Client: The target is the tRNA (adenosine(37)-N6)-threonylcarbamoyltransferase complex dimerization subunit type 1, TsaB, from Candidatus Limadaptatus.

Target sequence: MNILYLDTSQNVLTAGVLKGAENFPRSVDAGKNGHTRIILSEIDAALKEAGLDVSEIDAVAAVTGPGSFTGIRIGAATASALCRGTGAAKIAVTEFEIIAYNRAKAYAAVEAGRGNLYFAECEDGVPVRTGFIPAEEREGAEREHTFLFSPSGGRADTLARIAAEKAARGDFVTAFEPFYMRKSQAERNANEV

Starting minibinder: DEEEEDLKLLEEFKEAVEKAAKENPGWARLFPDLIEEFIKEFNLEGATEEVYEEIKKFLKKLK

Consultant: Every structure and outcome here comes from a prediction model, and no binding has been measured.

Client: What happens when the binder takes the swaps D6→Q and L34→E?

Consultant: This candidate comes out behind in the prediction, with no reliable placement on the target. In the starting binder, D6 in helix 1 forms a salt bridge with target R73, and L34 in helix 2 rests against target L40 and A81. Removing a charge pair or putting an acid on that nonpolar patch could each be costly. The start remains the parent sequence.

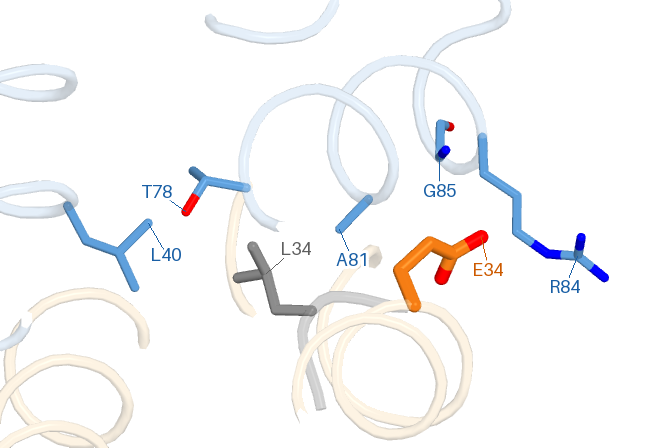
L34→E near target L40, T78 and A81, with the old side chain gray, the new one orange and target residues blue. In every panel, a dashed line is a polar contact in that particular model; the text counts only contacts that most of the models share.

Client: What about E12→L with E23→D, both in helix 1?

Consultant: The score is essentially level, so the parent sequence stays. Binder L12 gives up the salt bridge to target R37 and lies against target N33 and T36, perhaps an even trade. Position 23 only grazes target K48 with either acid.

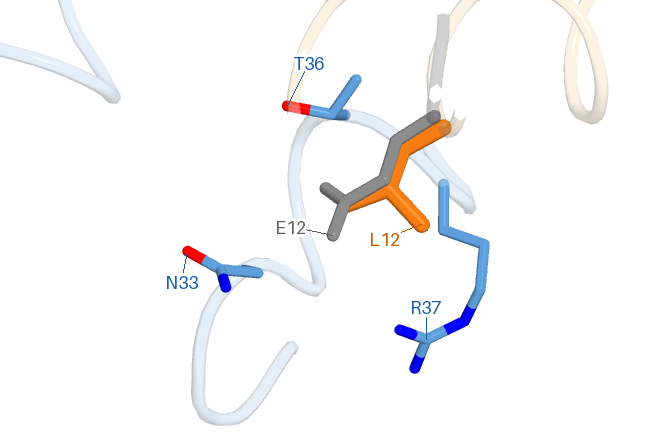
E12→L beside target N33, T36 and R37.

Client: And E23→L with E37→K?

Consultant: The calculation disfavors this candidate, and its position on the target is uncertain. Binder E23 has little contact to lose, but E37 in helix 2 lies along target A77, S80 and A81 and pairs with R84. Lysine there would plausibly repel that arginine, though the two swaps are not separated.

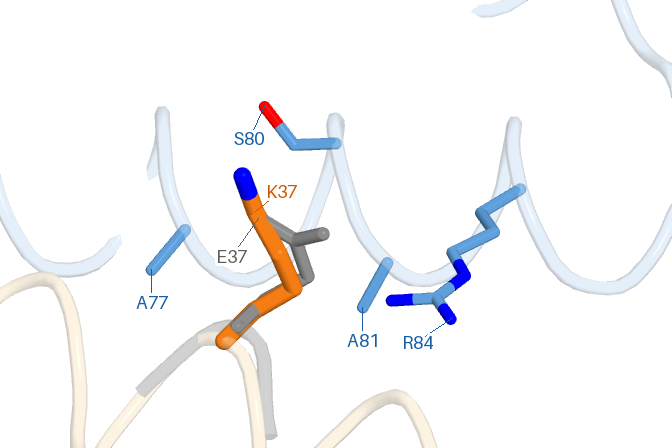
E37→K with target A77, S80, A81 and R84.

Client: How does A16→N with E36→D fare?

Consultant: Predicted affinity rises sharply, and this becomes the parent sequence. In helix 1, binder A16 simply touches target R37. Asparagine hydrogen-bonds to the backbone of target R37, I39, L40 and S41, and to S41 itself, while nestling against I38. Binder D36 keeps the salt bridge that E36 makes with target R84.

Elsewhere, binder L9 moves from target T70 to T36, F13 gains target I39, V17 replaces A20 against target L40, and the bridge from D6 to target R73 disappears. A polar group that fits the target's backbone is the likeliest source of the gain, but neither swap appears alone.

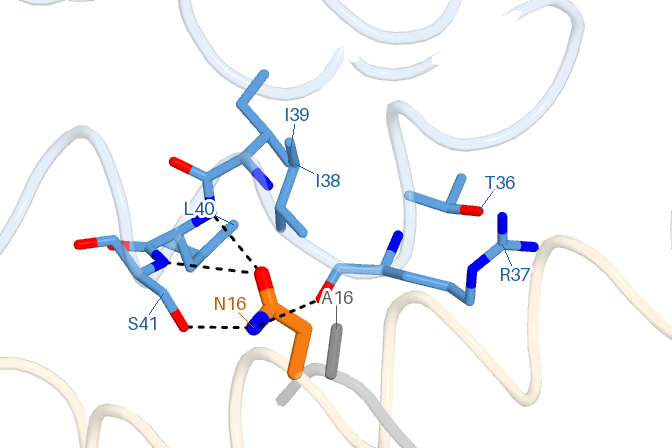
A16→N beside target residues T36 through S41.

Client: What do E12→A and E37→R do?

Consultant: The candidate is inferior by the score. Binder E12 hydrogen-bonds to target T36 and pairs with target R37, whereas alanine scarcely reaches either. The binder's new arginine still lies along target A77, S80 and A81, but sets a positive charge next to R84. Either change could explain the drop, and neither is kept.

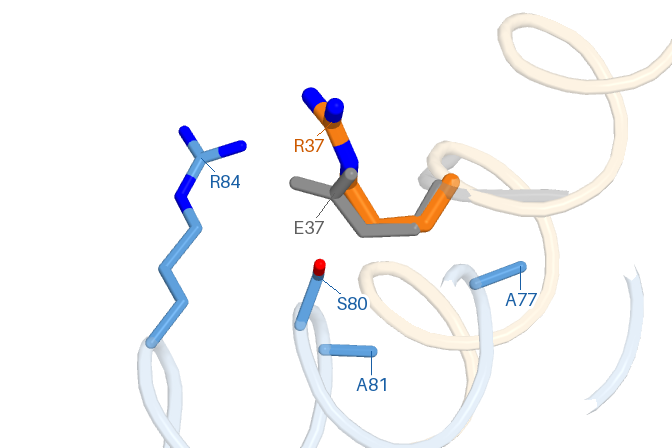
E37→R with target A77, S80, A81 and R84.

Client: How about E12→Q with D33→G?

Consultant: It comes out far behind in the prediction, without a dependable binding arrangement. Glutamine cannot keep the binder's salt bridge to target R37, although leucine is tolerated there. That casts more suspicion on glycine, which removes the side chain touching target A81 and pairing with R84, and may also loosen helix 2.

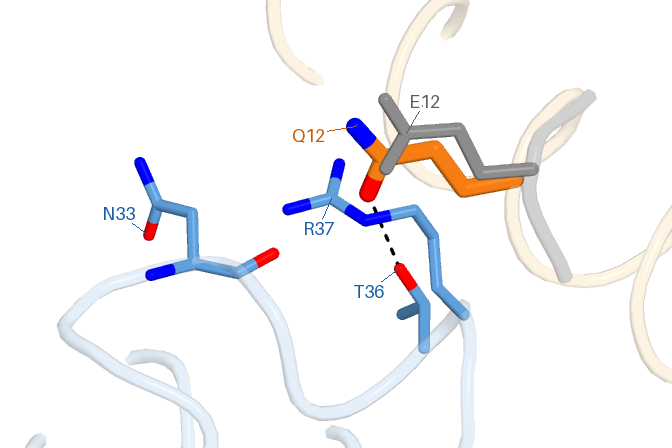
E12→Q beside target N33, T36 and R37.

Client: What if helix 2 carries L30→K and F38→M?

Consultant: Predicted affinity falls steeply, and the binder finds no convincing position. Its L30 normally covers target V54, G85 and T86, a largely nonpolar spot that probably suits lysine poorly. Its F38 leans on target T36, and flexible methionine may be a poor substitute for the ring. The blame cannot be divided.

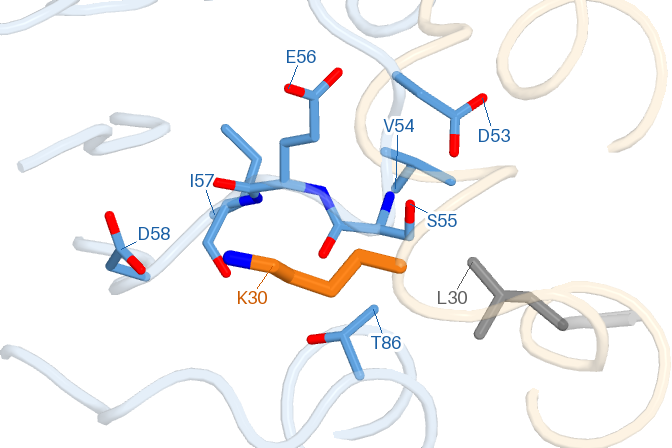
L30→K, with the variant laid onto the earlier design's pose, near target D53, V54, S55 and T86.

Client: And L30→W with F42→Y?

Consultant: This pair is strongly disfavored by the calculation, again with an uncertain placement. Tryptophan may be too bulky for leucine's place by target V54, G85 and T86. Binder F42, in helix 2, sits against target T70, R73 and I74, where an added hydroxyl might lack room or a partner. Both explanations are tentative.

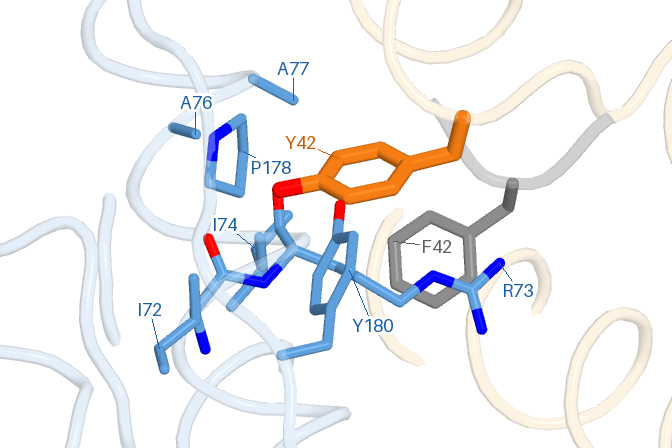
F42→Y near target R73, I74, A77 and Y180.

Client: What comes of F13→Y with G26→S?

Consultant: The candidate is superior by the score and becomes the parent sequence. In helix 1, binder Y13 keeps the ring's contacts with target T36, I39 and L40 and adds a hydrogen bond to T78. In helix 2, glycine only brushes target V54, while serine hydrogen-bonds to D53. Binder D36 also settles against target R84. Each new hydroxyl finds a partner, so both may contribute.

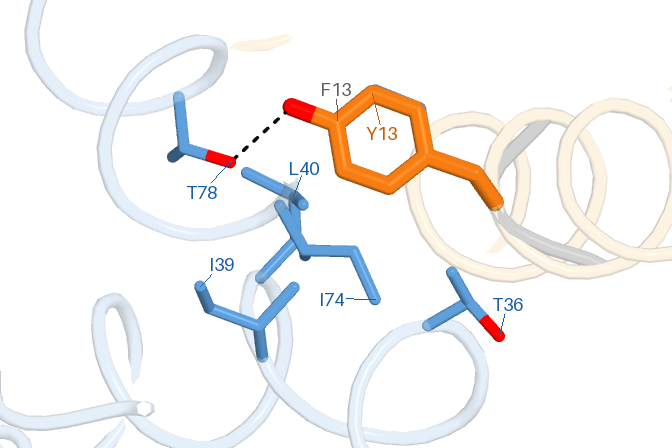
F13→Y among target T36, I39, L40 and T78.

Client: What is the result of N16→W with F42→D?

Consultant: Predicted affinity drops a long way, and the binder shifts on the target. Its W16 lies against target L40, S41 and D44, without asparagine's hydrogen bonds. Its D42 hardly reaches target R73 and abandons T70 and I74. Binder E12 also loses its hydrogen bond to target T36. New contacts, such as binder F31 with target L40, apparently fail to compensate.

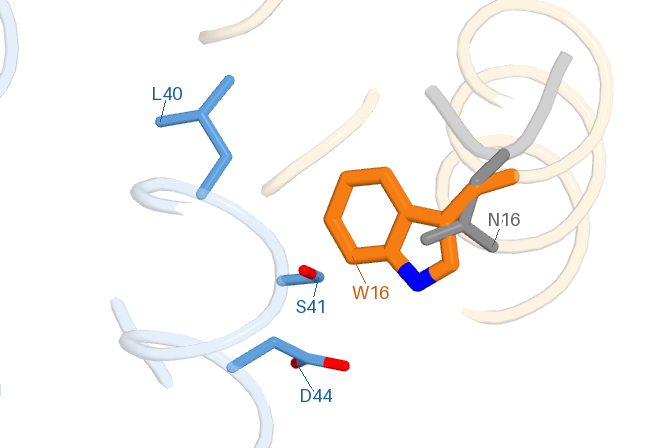
N16→W, with the old binder laid onto the new pose, beside target L40, S41 and D44.

Client: How does the binder respond to L30→F and E37→W?

Consultant: The calculation has no real preference, so the parent sequence stands. Binder F30 keeps leucine's contacts and adds target L82, while R29 gains a hydrogen bond to the backbone of target G85. Binder W37 covers target A77, S80 and A81 but forfeits the bridge to R84, and the binder's links to target K48 and D53 from E23 and N24 also go. Gains may be offsetting losses, but that R84 bridge seems dispensable in this setting.

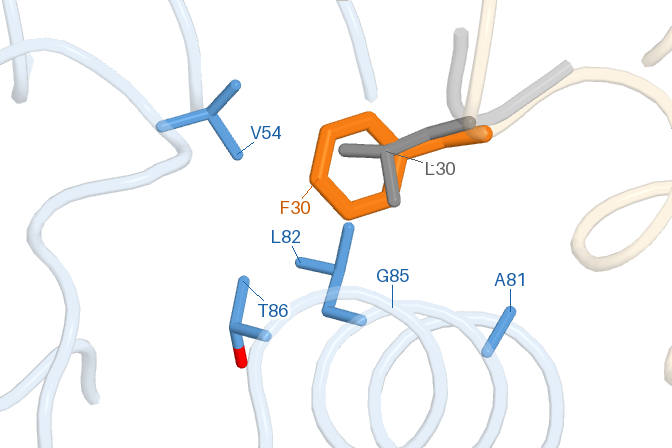
L30→F among target V54, L82, G85 and T86.

Client: What about Y13→L with D33→I?

Consultant: It is markedly inferior by the score. Binder L13 keeps only target T36, losing I39, L40 and the hydrogen bond to T78. Binder I33 touches target A81 and R84 but cannot form a salt bridge. Although binder F38 picks up target I74 and A77, the lost ring and lost acid are both plausible causes.

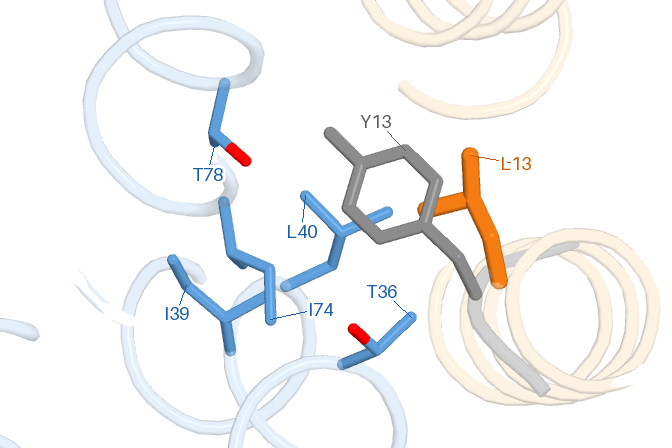
Y13→L among target T36, I39, L40 and T78.

Client: And N16→Q with W27→Y?

Consultant: Predicted affinity is about unchanged, and neither swap is carried forward. Binder Q16 still hydrogen-bonds to the target backbone, now at T36, I39, L40 and S41. In helix 2, Y27 keeps tryptophan's hydrogen bond to target D44 and its contact with V54, but loses L40, I43 and L82. Retaining the polar links may be enough.

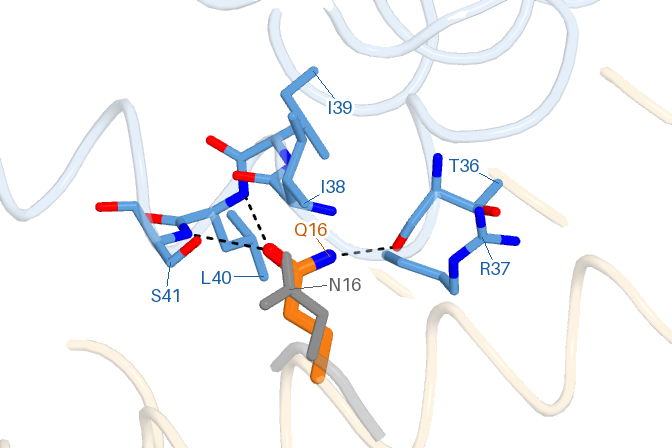
N16→Q beside target residues T36 through S41.

Client: What happens with L9→E and E37→R?

Consultant: The candidate trails by a wide margin in the prediction. In helix 1, binder E9 touches target T36 as leucine does and even adds a hydrogen bond, so its contacts show no obvious penalty. Arginine at binder position 37 again replaces attraction to target R84 with like charge. Since neutral tryptophan is tolerated there, repulsion looks more likely to matter than the missing bridge.

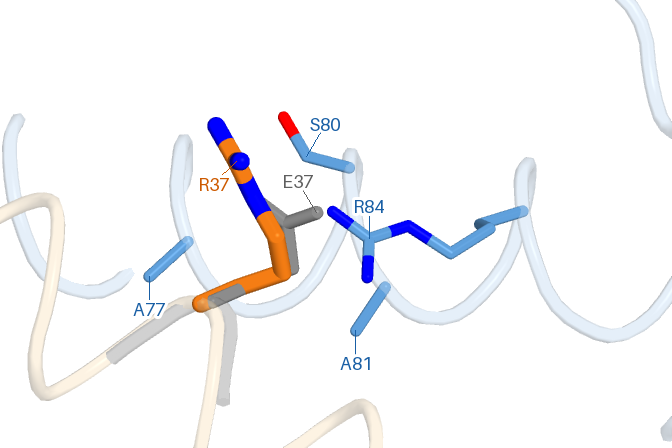
E37→R with target A77, S80, A81 and R84.

Client: How do N16→D and S26→T compare?

Consultant: They roughly tie with the parent sequence in the prediction, so it stays. Binder D16 hydrogen-bonds to the target backbone from I38 through S41 and keeps the bond to S41 itself, suggesting that an acid can fill the amide's role. Binder T26 retains the hydrogen bond to target D53 and adds contact with V54 and S55, without evident benefit.

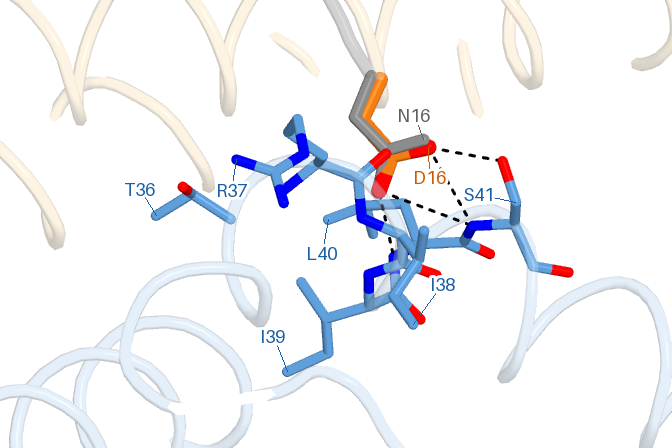
N16→D beside target residues T36 through S41.

Client: What about E41→M with I55→V?

Consultant: This candidate comes out ahead in the prediction and becomes the parent sequence. In helix 2, binder E41 touches target R73 and A77 and hydrogen-bonds to Y180. Methionine gives up that bond, keeps the other contacts and adds target A76 and P178, suggesting that this patch suits a nonpolar chain. Binder position 55, in helix 3, has no lasting target contact before or after, though an indirect effect is possible.

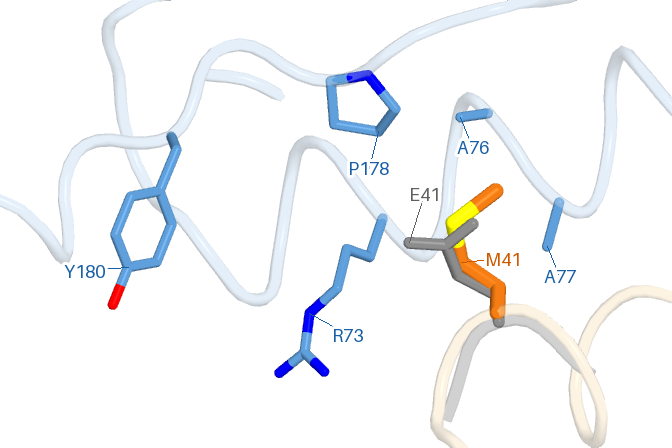
E41→M among target R73, A76, A77, P178 and Y180.

Client: Which design is best overall?

Consultant: The one carrying F13→Y, A16→N, G26→S, E36→D, E41→M and I55→V. It is far superior to the start by the score, and its interface is predicted with confidence.

Final sequence: DEEEEDLKLLEEYKENVEKAAKENPSWARLFPDLIDEFIKMFNLEGATEEVYEEVKKFLKKLK

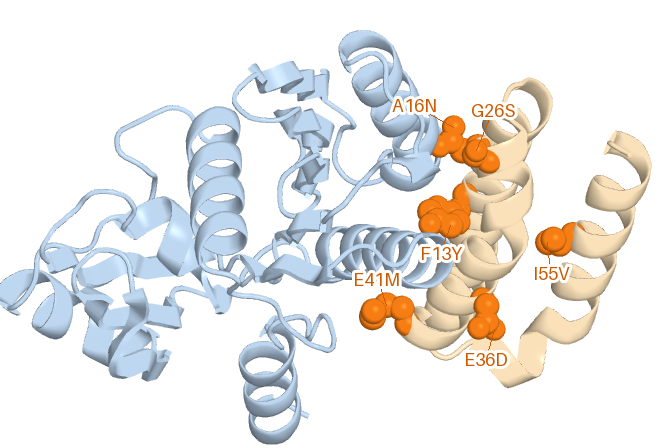
The whole final complex, with the target pale blue, the binder pale orange and side chains that differ from the start as orange spheres.

Client: So what does this target want from a binder?

Consultant: Because the swaps come in pairs, preferences at single positions are inferences. In binder helix 1, the predictions favor a ring at 13, particularly tyrosine reaching target T78, and an amide or acid at 16 that hydrogen-bonds to the target backbone around I39 and L40.

In helix 2, they favor a small hydroxyl at 26 for target D53 and a hydrogen-bonding aromatic at 27 for target D44. Nonpolar side chains carry much of the rest: leucine or phenylalanine at 30, leucine at 34, phenylalanine at 38 and 42, and methionine at 41. Acids at 33, 36 and 37 surround target R84, with the one at 37 apparently replaceable by tryptophan.

The predictions argue against positive charge at binder position 37, charge at 30, 34 or 42, and tryptophan at 16 or 30. They also discourage losing the ring at 13 or the acid at 33.